The starting design was a helical minibinder of 87 residues, lying with its second and third helices against (S)-phenoxypropionate/alpha-ketoglutarate-dioxygenase from Delftia acidovorans.

Target sequence: MQTTLQITPTGATLGATVTGVHLATLDDAGFAALHAAWLQHALLIFPGQHLSNDQQITFAKRFGAIERIGGGDIVAISNVKADGTVRQHSPAEWDDMMKVIVGNMAWHADSTYMPVMAQGAVFSAEVVPAVGGRTCFADMRAAYDALDEATRALVHQRSARHSLVYSQSKLGHVQQAGSAYIGYGMDTTATPLRPLVKVHPETGRPSLLIGRHAHAIPGMDAAESERFLEGLVDWACQAPRVHAHQWAAGDVVVWDNRCLLHRAEPWDFKLPRVMWHSRLAGRPETEGAALV

Starting binder sequence: DDVDDVEDALERLERALDRLQSGDDDFEERAEEFMEAKEEFAQAYSRMQDDPEKREAIQRAFKRFMKAMREVFRAIDEYKQRRRRRR

This is the structural model for those sequences.
Amino acid sequence: MQTTLQITPTGATLGATVTGVHLATLDDAGFAALHAAWLQHALLIFPGQHLSNDQQITFAKRFGAIERIGGGDIVAISNVKADGTVRQHSPAEWDDMMKVIVGNMAWHADSTYMPVMAQGAVFSAEVVPAVGGRTCFADMRAAYDALDEATRALVHQRSARHSLVYSQSKLGHVQQAGSAYIGYGMDTTATPLRPLVKVHPETGRPSLLIGRHAHAIPGMDAAESERFLEGLVDWACQAPRVHAHQWAAGDVVVWDNRCLLHRAEPWDFKLPRVMWHSRLAGRPETEGAALV
Amino acid sequence: DDVDDVEDALERLERALDRLQSGDDDFEERAEEFMEAKEEFAQAYSRMQDDPEKREAIQRAFKRFMKAMREVFRAIDEYKQRRRRRR
């Protein structure tokens, strides 16, 4: 017997909550309906799924290949150490993972600093604080639609370079040998050039491709590029184009990285937060950058 | 009121950062004080969420927070480098 998917929009310009489905046992017809909703809403939220890591990987693979991070199909994003304890406040414990977590609190799209950016990601909550630690999503399709004529003409003519080394270096992040973050792009010197406008390969809808990794617009000096890009992010990432998801244990989301920015909100780091991330690979033909 | 709580936490956070940046004396204790102030900010920030009338205040507060976080990471890295050189 097929369960009828119930799709409830968030009320923002993006996102929908999906109920009446068990992702671990989703059939092909259910996935087709889910995928169509994903293209429409860009963010799907599945409360209370409680997927195992293997079940999350299986679900992610239905979208296509997984972009491997550190040699794996799933990565923990967590302030909990391998020995099960929460990282303490001492300088020794404020390591590369903590810099990544804090860096993720700025608006960004995943892997734009790679030759091929991700199409999306599956993200799930194992352990969450009762308050704080939301993940916020901003609709760059709606932001593009809201641009005035002059700014729209300007962004169509421009590109920016994308670099994780740039964005993490502003936090003092220097990757060291043996770091758990090898594979996040800290080991690449490439700085892909990407247009500020991406046309979605499946929907044809244009969106802004900006965020903390974007910098060095050709034809602008560094300070001018930063002011322009930061101002554009600040303007774009406002209501009604933002949805903030308060996590409950077992929640799963999938978002479309081709048309959304996202960021983490702070939480009380004395409390554990354990999230699981599977990044959905993009296609070279559509998510590849032009190298200059 | 909720904005006042966030502003108070930010002021404490910024004072802790100033103390941390003033030198290496008691650096680890000062770093812990900064982190405690950061946790108070996170708690206050979480209580403010989803109020449209406070949204611009929330955004301004968050920018100050992120600036402080960038500066503390730089301070910690510089401290670690100075300790290494003293050996």

The structures and the effects on binding described here are all computed predictions, however plausible, and none was measured.

The binder's second helix ran from the target's Pro91 and Trp94 to a loop spanning Glu265 to Lys270. Its third helix laid Phe62, Phe65, Met66, Met69 and Phe73 across a largely hydrophobic surface formed by the target's Trp94, Val102, Met105 and Pro266. At the margins, binder Lys63 and Asp77 made salt bridges with target Asp234 and Lys99. Each mutant was built on the best design so far, the current lead, and compared with it.

The first mutant was E39K, in the second helix. Glu39 had hydrogen-bonded to the target's His89 and the backbone of Phe269, while sitting close to the like charge of Asp268. After E39K, the binder likely bound as before. The lysine formed a salt bridge with Asp268 but gave up the hydrogen bonds, and the binder's Gln49 and Asp50 lost touch with target Arg134. Gains and losses may have cancelled, and the starting design remained the lead.

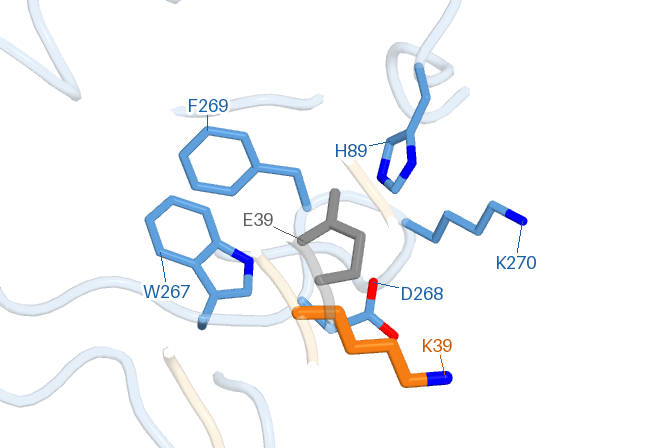
E39K beside the target's His89, Asp268 and Phe269, with the old side chain in gray, the new one in orange and target residues in blue. Here and below, any dashes link polar atoms that lie close in one sampled model; only those that persist from model to model count as bonds in the text.

K38Q+V72F changed both helices. Lys38 had rested on the target's Trp94 and Phe269, while Val72 had made no consistent contact. Predicted binding improved, and this mutant became the current lead. Gln38 hydrogen-bonded to the target backbone at Trp267 and Phe269, and Phe72 reached Trp94. An amide is well suited to exposed loop backbone, and a phenyl ring can span a gap that valine cannot. Either could explain the gain, since neither was tried alone. Nearby, the binder's Glu39 lost its contacts with target His89.

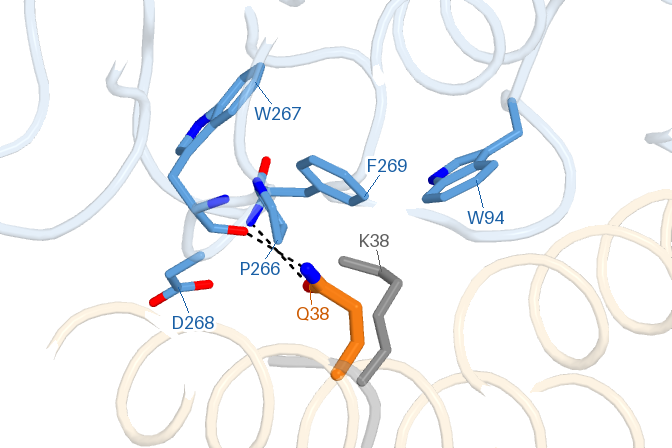
K38Q with the target's Trp94, Trp267 and Phe269.

R55H+F73H altered two distant sites on the third helix. Arg55 had touched the target's Gln238 and bonded to the backbone of Asp234, and Phe73 had lain against Trp94, Met98, Lys99 and Val102. With these substitutions, modelled affinity was preserved, and the lead was unchanged. His55 reproduced the arginine's contacts. His73 lost Met98 but kept the other packing and added hydrogen bonds to Trp94 and the backbone of Leu171, which perhaps compensated for a smaller, more polar ring.

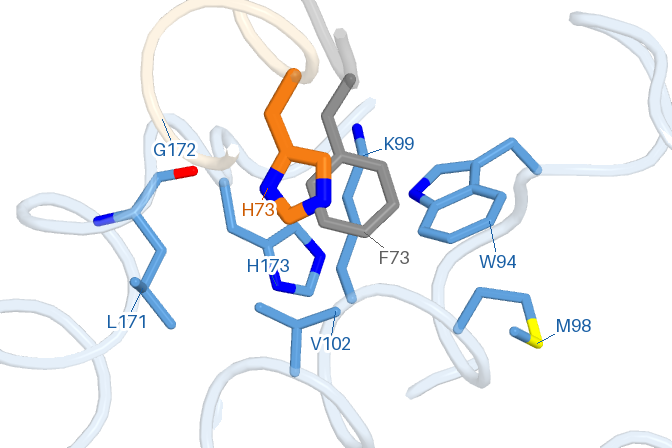
F73H among the target's Trp94, Lys99, Val102 and Leu171.

Next came Y45W+R83K. Tyr45, in the second helix, had hydrogen-bonded to the target's Arg263 and leaned on Glu265 and Pro266, whereas Arg83 only grazed Ala92. The mutant was expected to bind as tightly as the current lead and was not kept. Trp45 exchanged the Arg263 bond for one to Glu265 and left Pro266, while Lys83 found no lasting partner. One polar contact apparently served about as well as another here.

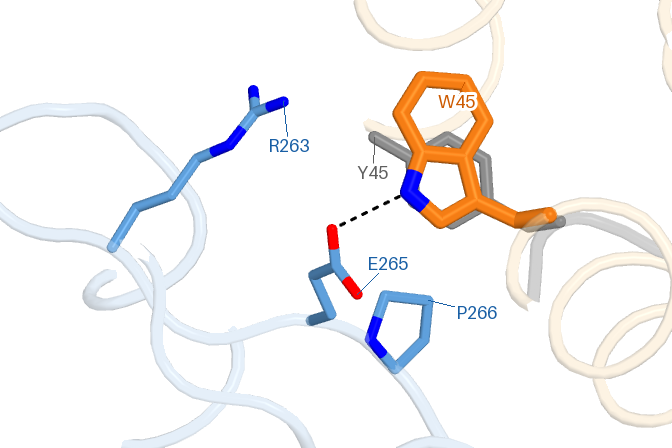
Y45W next to the target's Arg263, Glu265 and Pro266.

R55Q+F73R returned to the binder's arginine beside target Asp234 and Gln238, and to its phenylalanine against Trp94 and Val102. After these substitutions, the binder likely bound far more loosely, and they were discarded. Gln55 scarcely reached the target. Arg73 bonded to the backbone of Leu171 but lost Trp94 and Val102, and the binder's Met69 also came off Trp94. Placing a positive charge on a hydrophobic patch beside the target's Lys99 seems the likelier cause, although the glutamine may have contributed.

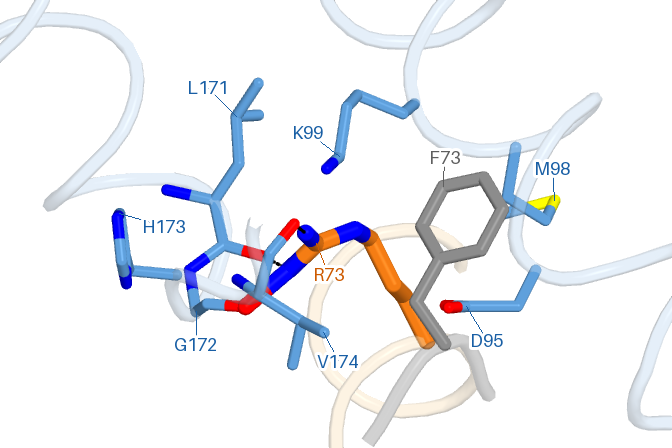
F73R near the target's Met98, Lys99 and Leu171.

R55Y on its own replaced the arginine that had bonded to the target's Asp234 backbone and touched Gln238. Computed binding held steady, so the lead stayed. Tyr55 kept both interactions and added packing and a backbone hydrogen bond at Cys237, while binder Gln59 gained a bond to Asp234. This suggested that position 55 needed no positive charge and that extra contacts there were worth little.

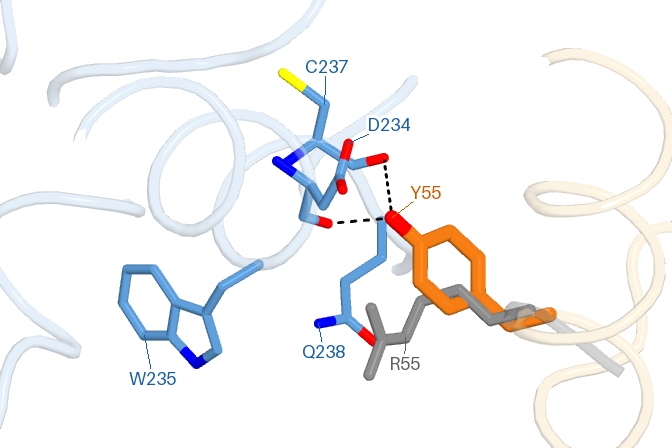
R55Y alongside the target's Asp234, Cys237 and Gln238.

F73Y+Q81Y added a hydroxyl to the ring lying against the target's Trp94, Met98, Lys99 and Val102, and replaced a third-helix glutamine that had no regular partner. Predicted affinity slipped, and the pair was dropped. Tyr73 retained most of the packing, and its contact with Met98 became a backbone hydrogen bond. Tyr81 stayed clear of the target. The contacts do not readily explain the loss. The longer ring may have fitted poorly, but an effect of Tyr81 cannot be excluded.

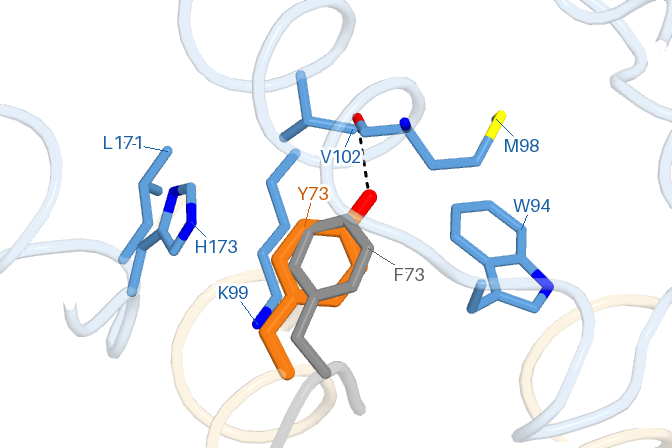
F73Y among the target's Trp94, Met98, Lys99 and Val102.

R70A+F73L shortened two neighbouring side chains, Arg70, which had lain on the target's Leu171, and Phe73 on the Trp94 patch. Following these changes, the binder was predicted to hold the target as tightly as the current lead, which was retained. Ala70 still touched Leu171, and Leu73 kept Trp94, Lys99 and Val102. In this pairing at least, an aliphatic side chain seemed able to cover the patch, and the long arginine appeared dispensable.

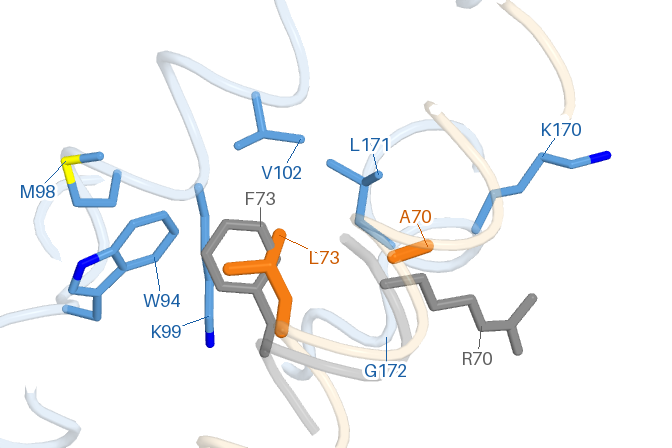
R70A and F73L facing the target's Trp94, Lys99, Val102 and Leu171.

F65K replaced a third-helix phenylalanine that had sat on the target's Pro266. After F65K, the binder likely bound much more weakly, and the substitution was rejected. Lys65 left Pro266 and merely brushed Met105. The binder's Tyr45 and Gln59 also lost packing on target Glu265 and Asp234, and regained contacts with Arg134 did not make up for it. Aromatic rings pack well against proline, and a flexible, charged lysine probably could neither cover that surface nor support the surrounding side chains.

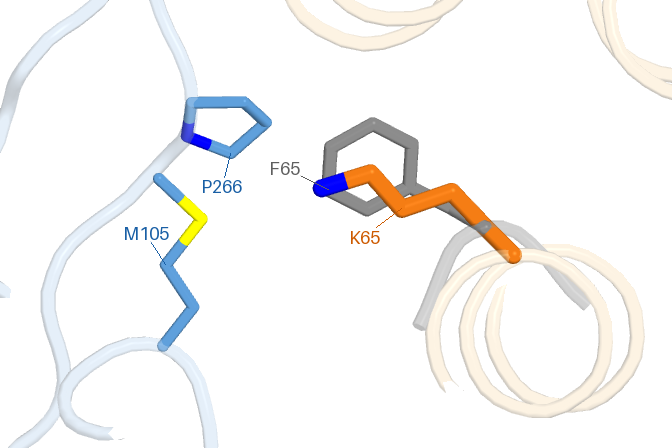
F65K with the target's Met105 and Pro266.

E39K was then tried on the lead carrying K38Q+V72F. Here Glu39 no longer touched the target's His89, and it formed a salt bridge with Lys270 while remaining close to Asp268. Modelled binding improved, and this mutant became the current lead. Lys39 packed on Asp268, though without a salt bridge, and the binder's Glu32 took over the pairing with Lys270. The benefit probably came from removing repulsion with Asp268. In the starting design, the same substitution had also cost hydrogen bonds, which may be why it brought no predicted gain there.

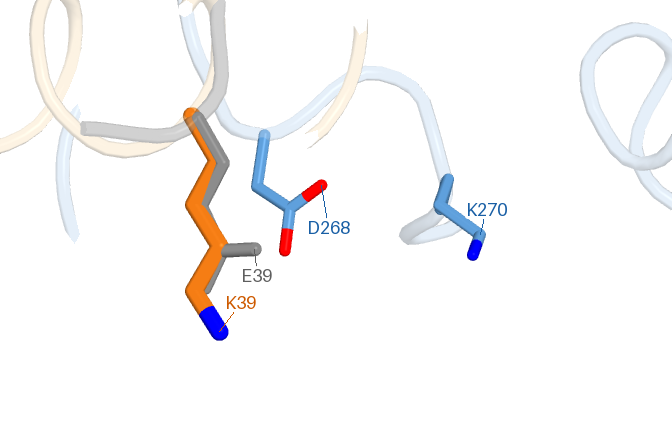
E39K near the target's Asp268 and Lys270.

E36D shortened a second-helix glutamate that had no persistent target contact in the new lead. With this substitution, predicted affinity was preserved, and the lead was unchanged. Asp36 formed a salt bridge with the target's Lys270. Exposed ion pairs compete with water and often contribute little, and this lysine already had a partner in binder Glu32.

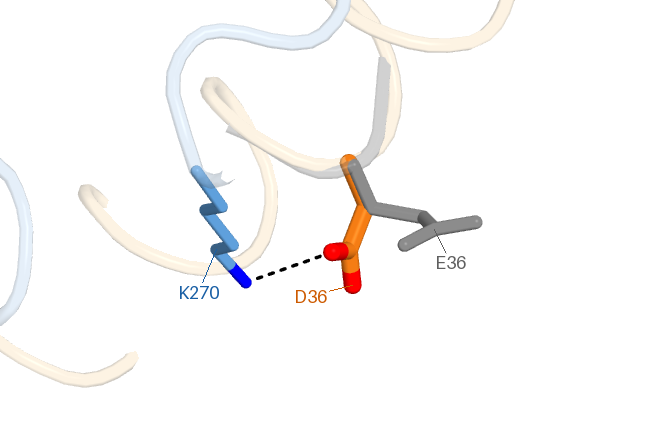
E36D beside the target's Lys270.

Y45R replaced the tyrosine that bonded to the target's Arg263 and rested on Glu265 and Pro266. Following Y45R, the binder was expected to bind about as tightly as the current lead, and the tyrosine stayed. Arg45 made a salt bridge with Glu265 but lost the other contacts and approached the positive charge of Arg134. Attraction and repulsion may have offset each other on this mixed-charge surface. Like the tryptophan mutant, this suggested that the Arg263 bond was replaceable.

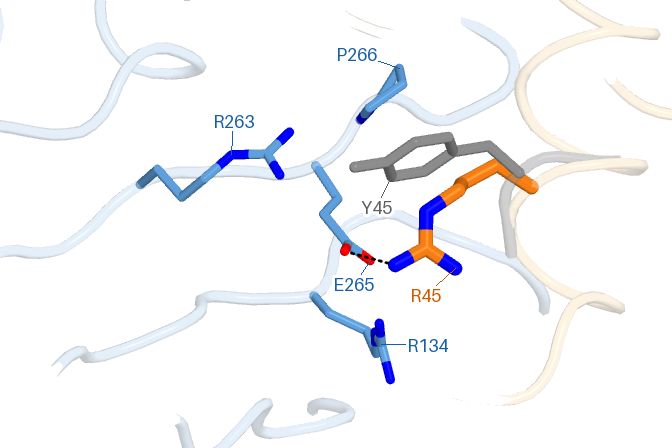
Y45R among the target's Arg134, Arg263, Glu265 and Pro266.

P52E+Y79W modified opposite ends of the third helix. Pro52 had made no stable contact, and Tyr79 had lain on the target's Pro91. After P52E+Y79W, the binder likely bound as before, and neither substitution was adopted. Glu52 also lacked a partner, while Trp79 kept Pro91 and extended to Ala92. The tyrosine probably already supplied most of the useful packing at this edge.

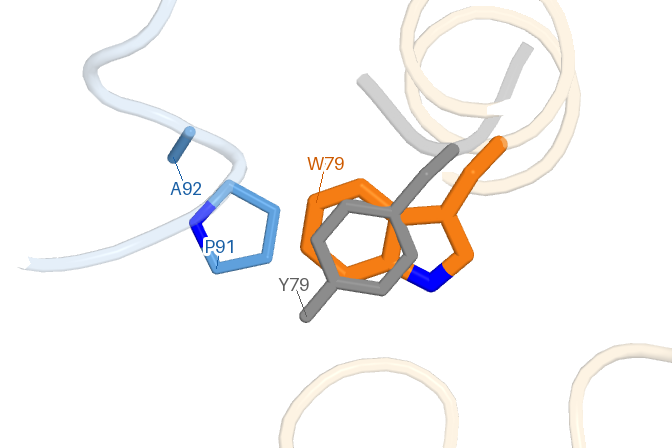
Y79W against the target's Pro91 and Ala92.

E28V changed a second-helix glutamate that also touched the target's Pro91. Computed binding held steady, leaving the lead in place. Val28 kept that contact and binder Ala31 joined it, but Tyr79 came off Pro91 and Met35 came off target Phe269. The more hydrophobic side chain seems to have redistributed the packing without adding to it.

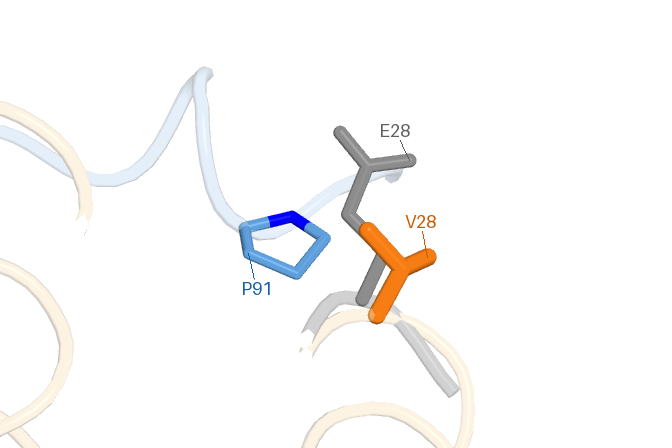
E28V next to the target's Pro91.

R55L removed an arginine that, in this lead, both touched and hydrogen-bonded to the target's Gln238. With leucine there, modelled affinity was preserved, and the substitution was not carried forward. Leu55 packed on Gln238 without a hydrogen bond. Together with the histidine and tyrosine mutants, this suggested that modest packing was enough at position 55.

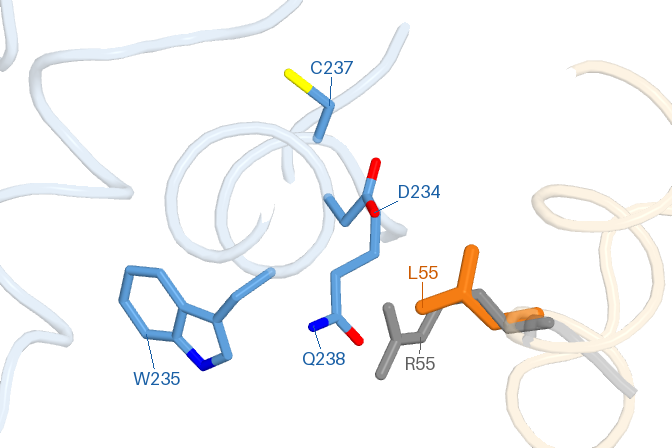
R55L near the target's Asp234 and Gln238.

F62Y+Y79W enlarged two third-helix rings, Phe62 on the target's Met105 and Pro266, and Tyr79 on Pro91. The mutant was predicted to bind as tightly as the current lead and did not replace it. Tyr62 kept its packing, reached Arg263 and hydrogen-bonded to the backbone of Met105 and Ala264, while Trp79 stayed on Pro91. The new bonds may only have repaid the cost of taking a hydroxyl out of water.

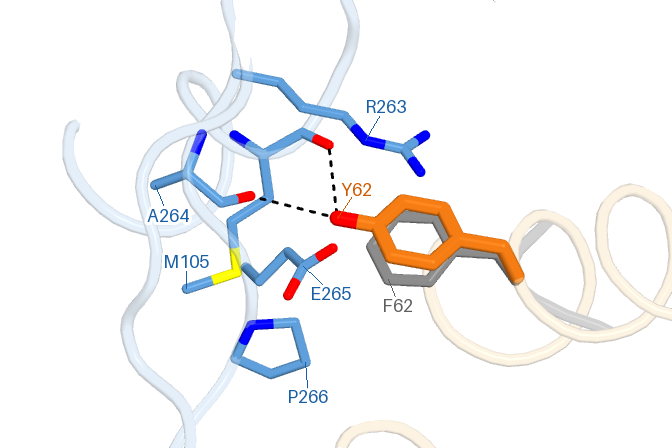
F62Y among the target's Met105, Arg263, Ala264 and Pro266.

The best design overall carried K38Q+E39K+V72F. It was predicted to bind far better than the starting design, with a confidently modelled interface.

Final binder sequence: DDVDDVEDALERLERALDRLQSGDDDFEERAEEFMEAQKEFAQAYSRMQDDPEKREAIQRAFKRFMKAMREFFRAIDEYKQRRRRRR

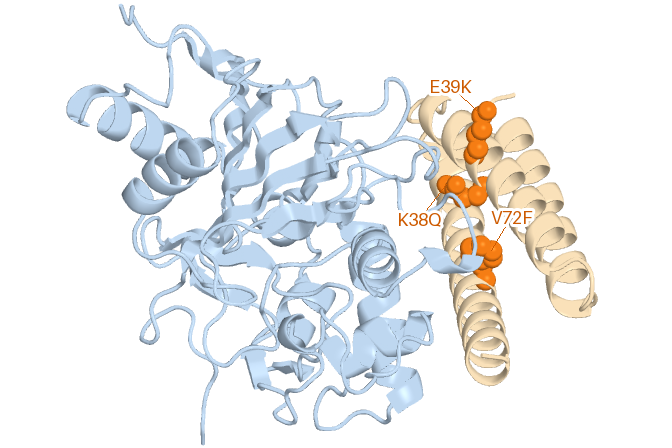
The final complex, with the target in pale blue, the binder in pale orange and the substituted side chains as orange spheres.

For this target, the predictions favor hydrophobic cover over Trp94, Val102, Met105 and Pro266, supplied here by binder Phe62, Phe65, Met66, Met69, Phe72 and Phe73. Phe65 has the clearest support, since lysine there was by itself very costly. Position 62 accepted tyrosine, and position 73 accepted leucine or histidine. Arginine and tyrosine at 73 are best avoided, although each was tried only alongside another substitution.

Along the target's Trp267 to Phe269 loop, the predictions favor a backbone-bonding glutamine at binder position 38, together with Phe72 on Trp94. In that setting, they also favor lysine over glutamate at 39, opposite target Asp268. Binder positions 28, 36, 45, 55, 70 and 79 allowed more latitude, and extra salt bridges, hydrogen bonds or bulk at those sites brought no predicted gain.